This site on a Crp/Fnr family transcriptional regulator from Novosphingobium poses a problem of mixed chemistry. Strands carrying nonpolar side chains run into loops rich in threonines, charged residues and accessible backbone. A binder has to cover the nonpolar surface while replacing the hydrogen bonds that the polar groups would otherwise make with water. The binder here is a 115-residue nanobody (VHH).

Target sequence, possibly one domain of the protein: MEKSISTLIRVDRHTTIFLTGSRATHWAVVTTGVVAECQISIDGDRRLTGFRLPGEAFGVEIERYSVTSEALTDCVISMFPTNVPAANSRLFAAMARQLNRVRNDHLLTTFRSVPERIAAFLVDLADRGMGECFRLPMARCDIADFLGTTEPTISRALAELERRGAIKRRPRGRIEIINRASLAQVTQGDASPLPLHREQEVSHA

Starting nanobody: EVQLVESGGGLVQTGDSLRLSCAASGSTSGINAMAWFRQAPGKQRELVARVFSSGSTLYADFAKVRFTISRDTAKQTVYLQMSSLRPEDTAVYYCAVSPRSRFYWGQGTQVTVSS

Folding the sequences together gives this model.
């Protein structure tokens, strides 16, 4: 590889990768694992504001990191220096992808009810390359933090979605999306989730 | 809580070497990375180097050739070996650890490089 402008690092679960307010020296792409972006309130409370899955960029900043990023699992991460001129087109593409991801993270939290948020969250994961049958790649407590609810409420919402025939829980903790239309019905409050304005996914429902 | 104690700073001449050390104590079981930062007068604090519990290291561009970060996991101590020091390296050097979305900082150790 002639381009040696990146460094692969391995980080253990719970490692802080970038700290909000610190000078941005690198941006990153997840190779394996899951990274969370977090905000720390004035009172010191921590809230997850988004997840980054393999292939997704984070820490793409001009001056300072605007959020803290933390490994939720053991991760392998590709680190890119911010001030390398030869990487300008890559940086621009990473900025565009990050902007879109941050918008979708925000939209997922705007639904009024937890069942709507969970339904939108599952569709979002499917659309990010996980397909129609997958394990949740992060812990339920982290999903609850992100969606502003509790783990028991997540469990009840998943059970309700299964009772309605929208999903099916499979062995080894997998969730299968059975009927996207049923998930859309759950999310048919005043504000429906937007699946990123992409072409229609494969559907057999 | 984590306590961090830096040592090894001082006044040196251009071209000299210096080794900083930082020992972590207290509630250290969640430390997955240790780092050195520096802050020159009137400038923002900047990363010098990080070492992760995996053994991976990350360096700022100015540090890649002249500085080496290492750790002793048994002593929970991180080191910064600095060589070929320049007046531009004059700064307060801070040790940092980051267990779970929070950084703990040492009090800093002054490094002054004279012409």

Numbering is sequential along each chain and follows no antibody scheme. All structures and effects on binding are computed, not measured, and may be mistaken.

In the starting model, the nanobody's CDR2 lies along target residues I9 to D12 and reaches H26 and M79. CDR1 meets the target at R13 and T15, and CDR3 at H14, T16, L19 and E70. Each candidate is made from, and compared with, the working design, meaning the best one so far.

## Candidate 1: T57→I

With T57→I in CDR2, predicted binding is improved. The edit replaces a hydroxyl with hydrocarbon, but both side chains only graze target T7 and I9, so local contacts do not explain the gain. Elsewhere, binder D61 meets target P81, the backbone of binder P99 hydrogen-bonds to target T16, and binder S101 bonds to target R46. This candidate becomes the working design.

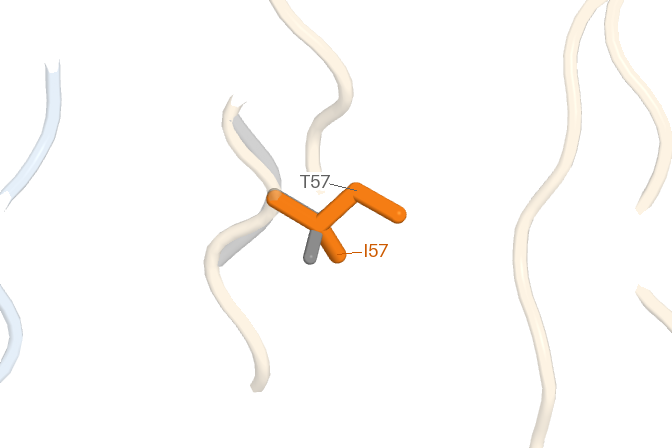
T57→I, with the old side chain gray and the new one orange; target residues, blue in the close-ups, are too distant to appear here. Only one of the repeated predictions is pictured each time, with dashes for its possible hydrogen bonds; the description keeps to bonds found in a majority of the models.

## Candidate 2: N32→Q and S98→Y

Combining N32→Q in CDR1 with S98→Y in CDR3 is expected to reduce affinity sharply. The longer glutamine still rests against target T15, but trades a hydrogen bond to the R13 backbone for bonds to H14 and T16. Tyrosine, like serine, only brushes target T16. Binder D61 and P99 lose their recent contacts, and R100 no longer rests against target E70. The added bulk may disturb the fit, though neither edit can be singled out. Both are dropped.

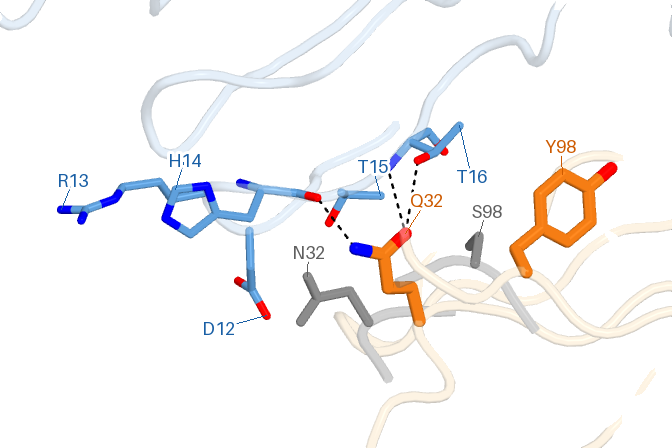
N32→Q and S98→Y beside target residues D12 to T16.

## Candidate 3: R102→K

R102→K in CDR3 leaves predicted binding essentially unchanged. The positive charge is preserved, while a hydrogen bond from this residue's backbone to target T16 fades to a marginal contact. Binder N32 and Q44 each lose a contact, and S56 gains one with target R10. Arginine seems to offer nothing here that lysine cannot, and the working design stays as it is.

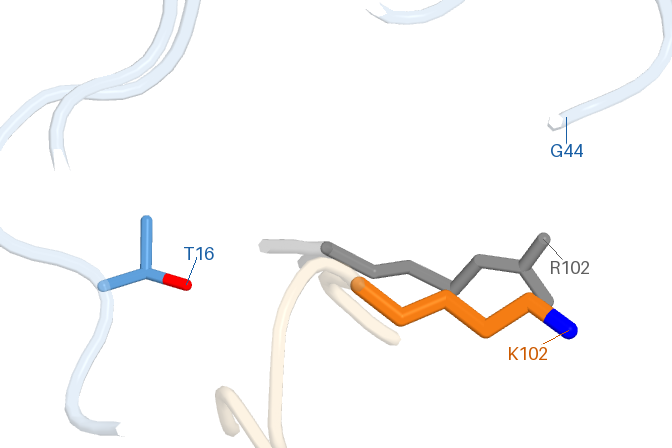
R102→K with target T16 and G44.

## Candidate 4: L58→N

The candidate carrying L58→N in CDR2 is expected to be a much weaker binder. Leucine lies against target H26 and M79, whose ring and thioether suit a nonpolar partner. With asparagine, the nanobody cannot be placed reliably on the target. A polar amide is probably a poor cover for this patch, and L58 is retained.

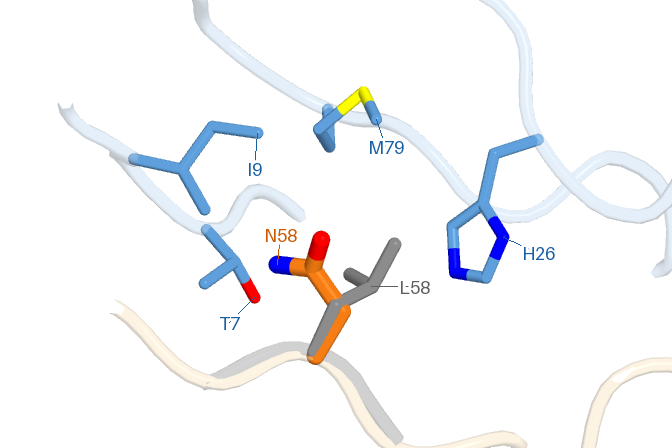
L58→N, laid onto the earlier design's pose, with target T7, I9, H26 and M79.

## Candidate 5: S98→D and F103→V

Two CDR3 edits, S98→D and F103→V, together underperform in silico. Aspartate sits closer against target T16 than serine does, whereas valine keeps only L19 of the phenylalanine's two target partners, T16 and L19. The backbones of binder P99 and R102 lose their hydrogen bonds to T16, although D61 gains one to target N83. Losing the ring's coverage is a plausible cost, but the effects are not separated. The pair is set aside.

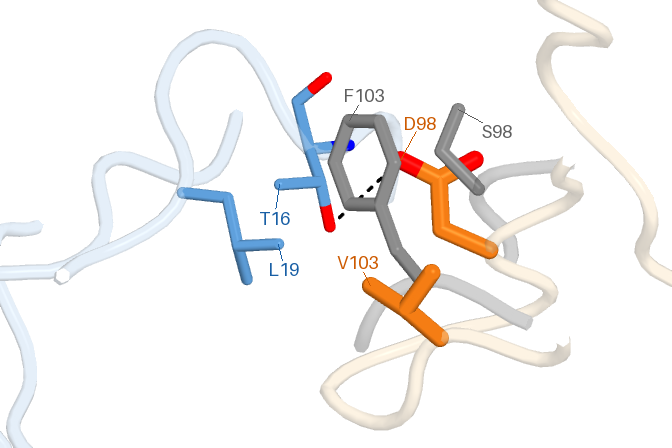
F103→V and S98→D with target T16 and L19.

## Candidate 6: S56→T

S56→T in CDR2 greatly reduces predicted binding. Serine fits against target I9 and hydrogen-bonds to the R10 backbone. Threonine keeps the hydroxyl and adds only a methyl group, yet the model finds no convincing arrangement for the complex. This suggests very little spare room beside the target strand. Serine stays.

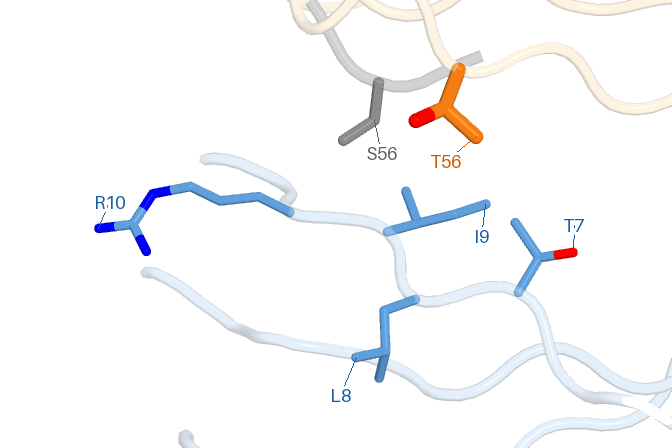
S56→T with target T7, L8, I9 and R10.

## Candidate 7: S54→V and S56→R

With S54→V and S56→R in CDR2, the nanobody underperforms badly in silico. Both serines hydrogen-bond to the backbone of target R10, and the edited nanobody has no dependable binding position. Valine lacks a hydroxyl, while arginine is far larger and brings positive charge near R10. Either could be responsible, and neither is kept.

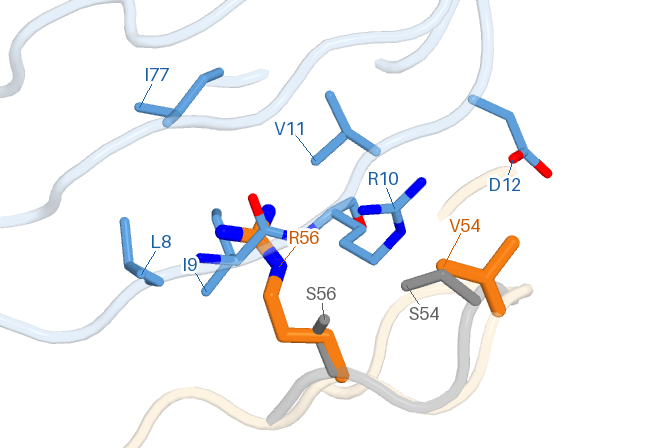
S56→R and S54→V, laid onto the earlier design's pose, with target L8 to D12 and I77.

## Candidate 8: N32→L and P99→K

N32→L in CDR1 and P99→K in CDR3 are together expected to enhance affinity. Leucine gives up asparagine's hydrogen bond to the target R13 backbone and lies against H14 as well as T15. Lysine makes no lasting target contact, so the backbone bond from position 99 to target T16 disappears. Binder R100 gains a hydrogen bond to target H14 but no longer rests against E70, and S101 loses its bonds to target T16 and R46.

Nonpolar contact with the target loop may outweigh the lost bonds, or removing proline may let CDR3 settle differently. The credit cannot be divided, and both edits enter the working design.

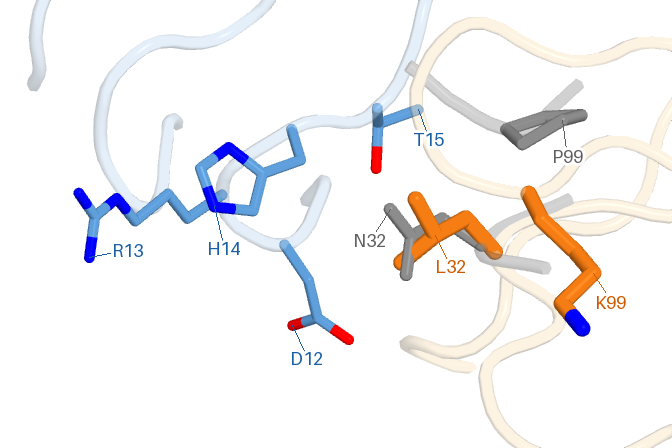
N32→L and P99→K with target D12, R13, H14 and T15.

## Candidate 9: Y59→Q

Y59→Q in CDR2 yields what is expected to be a weaker binder. The tyrosine's backbone hydrogen-bonds to target H26, which glutamine scarcely reaches. Since the bond comes from the main chain, the aromatic ring may help indirectly by holding this segment in place. Tyrosine is kept.

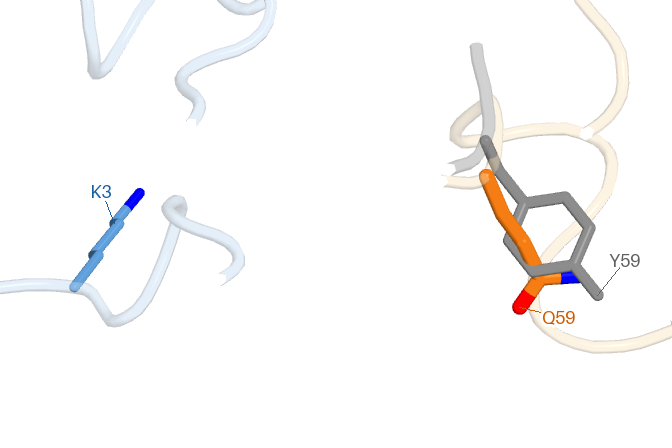
Y59→Q with target K3.

## Candidate 10: F52→H

Predicted binding is strongly reduced by F52→H in CDR2. Phenylalanine covers target I9, V11 and T15, a largely nonpolar cluster. The smaller, more polar histidine holds no consistent contact, and the nanobody adopts a different pose. An aromatic ring alone is apparently insufficient where the surface calls for a hydrophobic one. The edit is discarded.

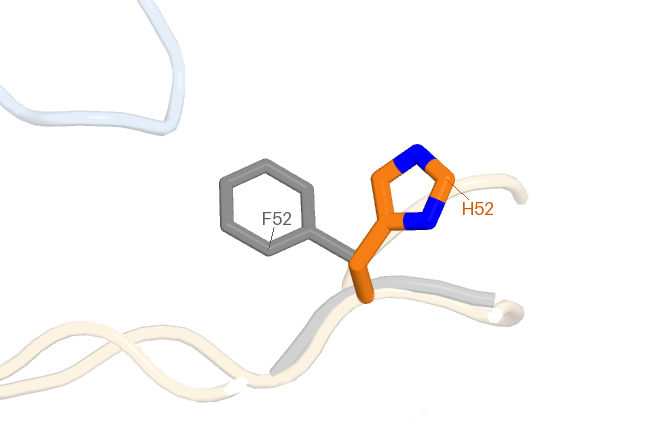
F52→H, with the old binder laid onto the new pose and no target residue near enough to draw.

## Candidate 11: L32→F

L32→F in CDR1 is expected to reduce affinity substantially. Phenylalanine keeps leucine's contacts with target H14 and T15 and extends to D12. However, the hydrogen bonds from binder Y59 to target H26 and from binder R100 to target H14 vanish. The larger ring may shift the nanobody enough to strain other parts of the interface, so leucine remains.

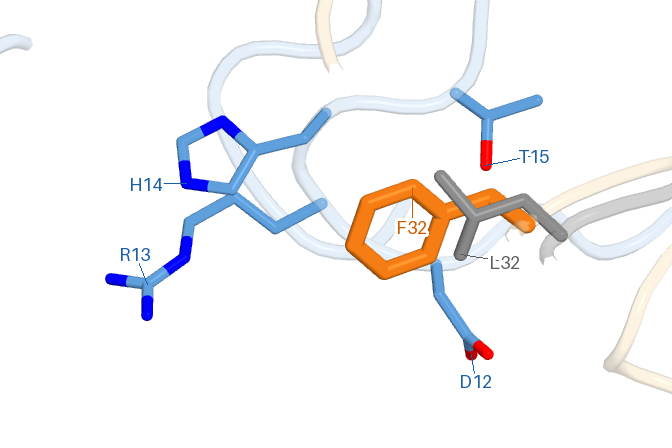
L32→F beside target D12 to T15.

## Candidate 12: L58→G

L58→G in CDR2 underperforms by a wide margin in silico. Glycine removes the side chain that covers target H26 and M79, and the position of the nanobody becomes uncertain. Glycine also loosens the backbone, but the similar result with asparagine points to lost hydrophobic contact as the common cause. The working design keeps L58.

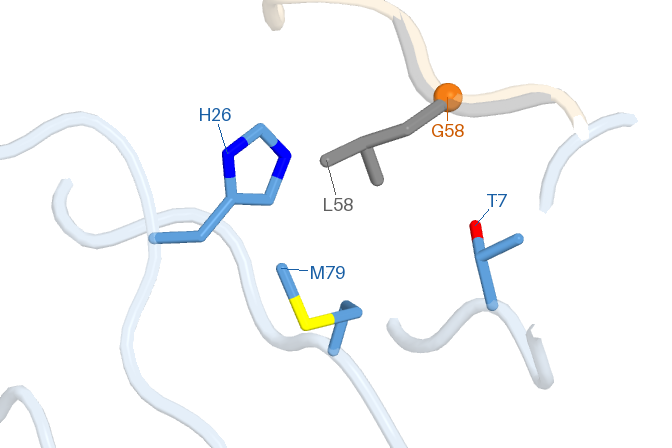
L58→G, laid onto the earlier design's pose, with target T7, H26 and M79.

## Candidate 13: R100→S

For R100→S in CDR3, predicted binding is reduced. Arginine lies against target H14 and hydrogen-bonds to it, although it also sits near the like charge of target R46. Serine removes that repulsion but makes no persistent contact. New framework contacts, from binder Q44 to target E63 and binder R45 to target R23, apparently do not make up for the loss at H14. The edit is not carried forward.

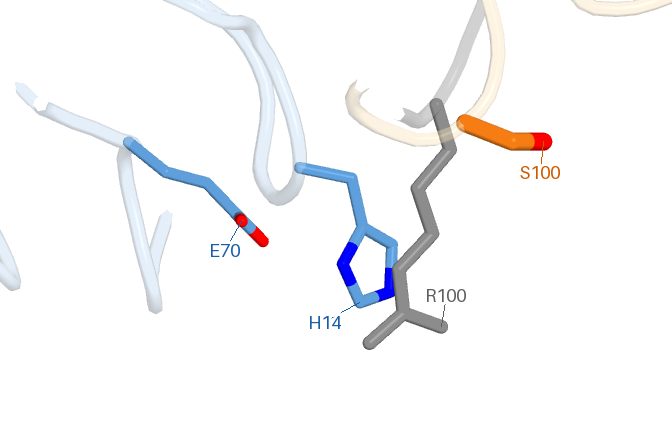
R100→S with target H14 and E70.

## Candidate 14: S54→D and Y59→I

The CDR2 pair S54→D and Y59→I is expected to give a far weaker binder. In the working design, S54 hydrogen-bonds to the target R10 backbone and Y59 bonds to target H26. With both replaced, no trustworthy model of the complex emerges. Each edit disturbs a separate attachment point, so their shares are unknown, and both are rejected.

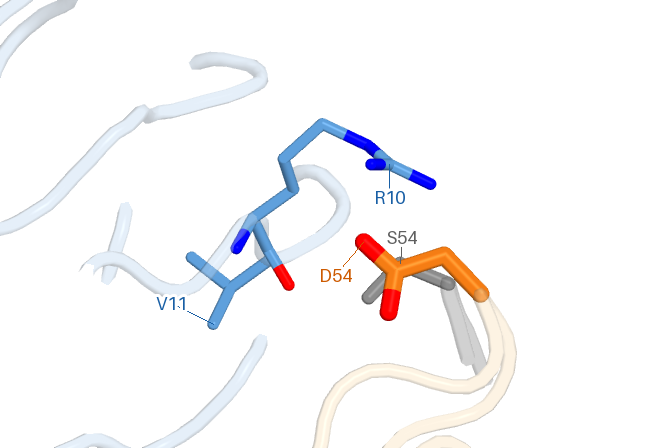
S54→D, laid onto the earlier design's pose, with target R10 and V11.

## Candidate 15: S54→E

S54→E alone in CDR2 is expected to reduce affinity severely. Glutamate might seem a natural partner for target R10, but serine's hydrogen bonds involve that residue's backbone, and the candidate finds no well-defined pose. A carboxylate cannot donate a hydrogen bond, and target D12 is nearby. Valine, aspartate and glutamate all lack serine's small hydroxyl side chain, which probably is what this spot requires. S54 stays.

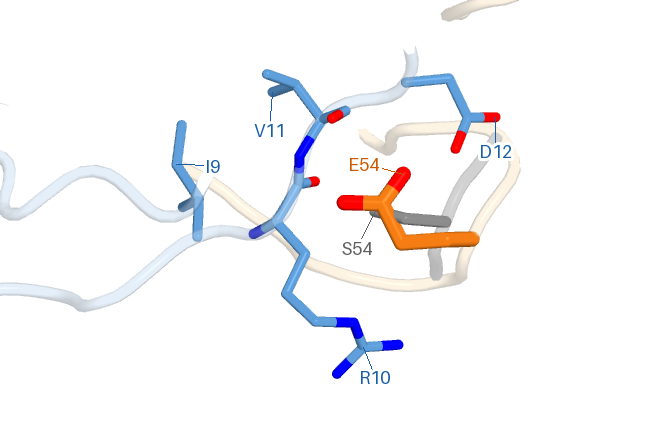
S54→E, laid onto the earlier design's pose, with target I9, R10, V11 and D12.

## Candidate 16: S56→Q and Y59→S

Predicted binding is heavily reduced when S56→Q and Y59→S are made together in CDR2. Glutamine preserves the contacts with target I9 and R10 and adds a hydrogen bond to the L8 backbone. Yet neighbouring binder S54 loses its side-chain hold on R10, position 59 loses its bond to target H26, and R100 loses its bond to target H14. New bonds from binder R45, S98 and S101 do not offset this. Crowding at position 56 would fit the threonine result, but the missing tyrosine may also contribute. Neither edit is adopted.

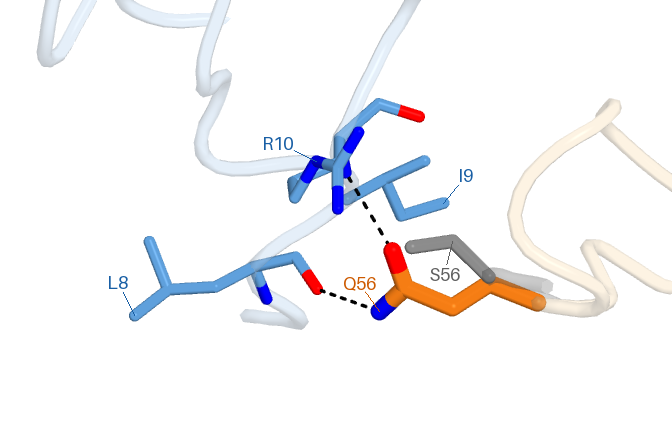
S56→Q with target L8, I9 and R10.

## Candidate 17: S98→D

On its own, S98→D in CDR3 outperforms the working design in silico. Serine has no stable target contact, whereas aspartate rests against target T16 and hydrogen-bonds to both its side chain and its backbone. A short carboxylate is well suited to accepting bonds from a hydroxyl and an amide NH. Binder S101 also gains bonds to the target H14 backbone, binder R45 pairs with the target R23 backbone, and binder R100 is no longer close to target R46.

This result casts suspicion on F103→V in candidate 5, although positions 32 and 99 have changed since then. D98 joins the working design.

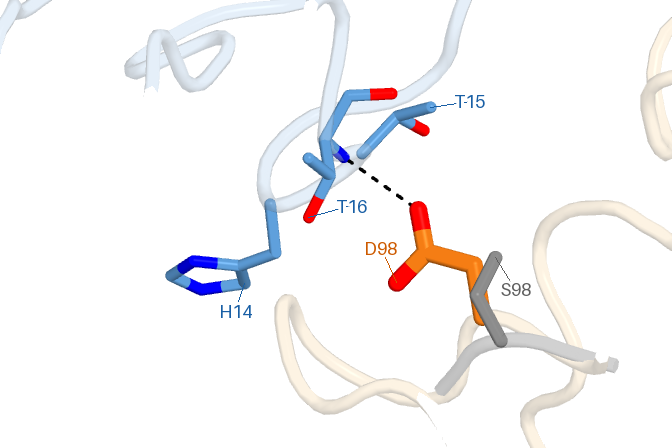
S98→D with target H14, T15 and T16.

## Candidate 18: D98→R

With D98→R in CDR3, the nanobody is expected to be a much weaker binder. Aspartate's hydrogen bonds to target T16 give way to a complex that cannot be modelled with confidence. Arginine is long, positive and a hydrogen-bond donor, so it is probably unable to stand in for a compact acceptor. Aspartate is retained.

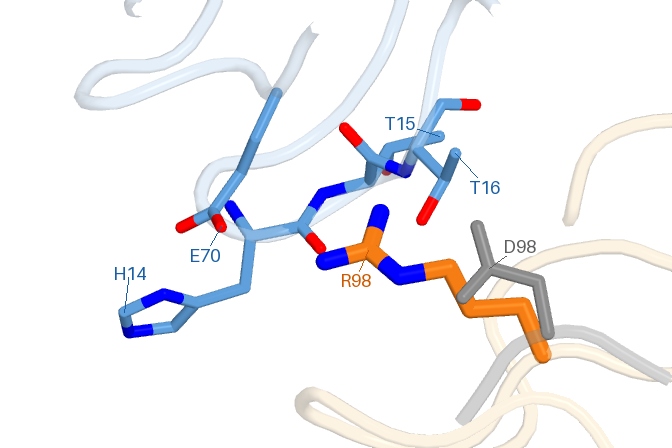
D98→R, laid onto the earlier design's pose, with target H14, T15, T16 and E70.

## The final design

Candidate 17 is the best overall, carrying N32→L, T57→I, S98→D and P99→K. Its predicted binding is greatly improved over the start, and its interface is modelled with confidence.

Final sequence: EVQLVESGGGLVQTGDSLRLSCAASGSTSGILAMAWFRQAPGKQRELVARVFSSGSILYADFAKVRFTISRDTAKQTVYLQMSSLRPEDTAVYYCAVDKRSRFYWGQGTQVTVSS

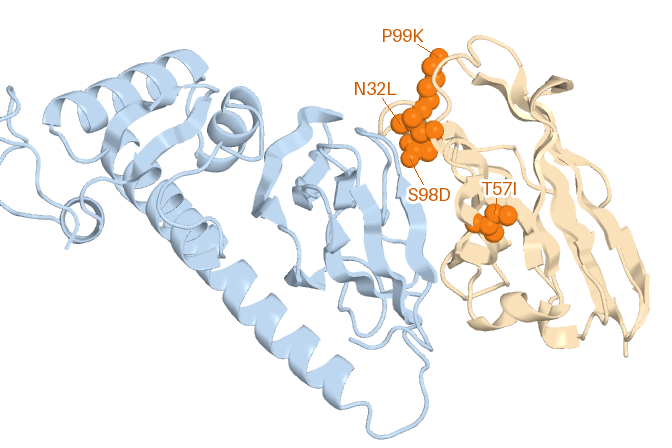
The final complex, with the target pale blue, the binder pale orange and side chains that differ from the start as orange spheres.

## What the target asks of a binder

The predictions favor a close-fitting CDR2 with two kinds of side chain. Hydrophobic F52 covers target I9, V11 and T15, and L58 covers target T7, H26 and M79. Small hydroxyl residues, binder S54 and S56, bond to the target R10 backbone. Tyrosine is preferred at binder position 59, whose backbone bonds to target H26.

Along the target's H14 to T16 loop, the predictions favor a short acceptor, aspartate, at binder position 98 and leucine over phenylalanine at position 32. Binder F103 covers target T16 and L19 and is probably worth keeping. Arginine is preferred to serine at binder position 100, although it shows no steady contact in the final model. I57 is favored for reasons the contacts leave open, and K99 is supported only in combination with L32.

Several modelled contacts are untested by any edit: binder R50 with the target T16 and I17 backbone, binder S53 with target D12, binder S101 with target H14 and E70, and framework residues 44 to 46 with target R23, E63 and R64.

The predictions disfavor smaller or more polar residues at binder positions 52 and 58, anything larger than serine at 54 and 56, a bulky ring at 32, and arginine at 98. An extra contact at the edited residue is no sure gain when established bonds elsewhere are lost with it.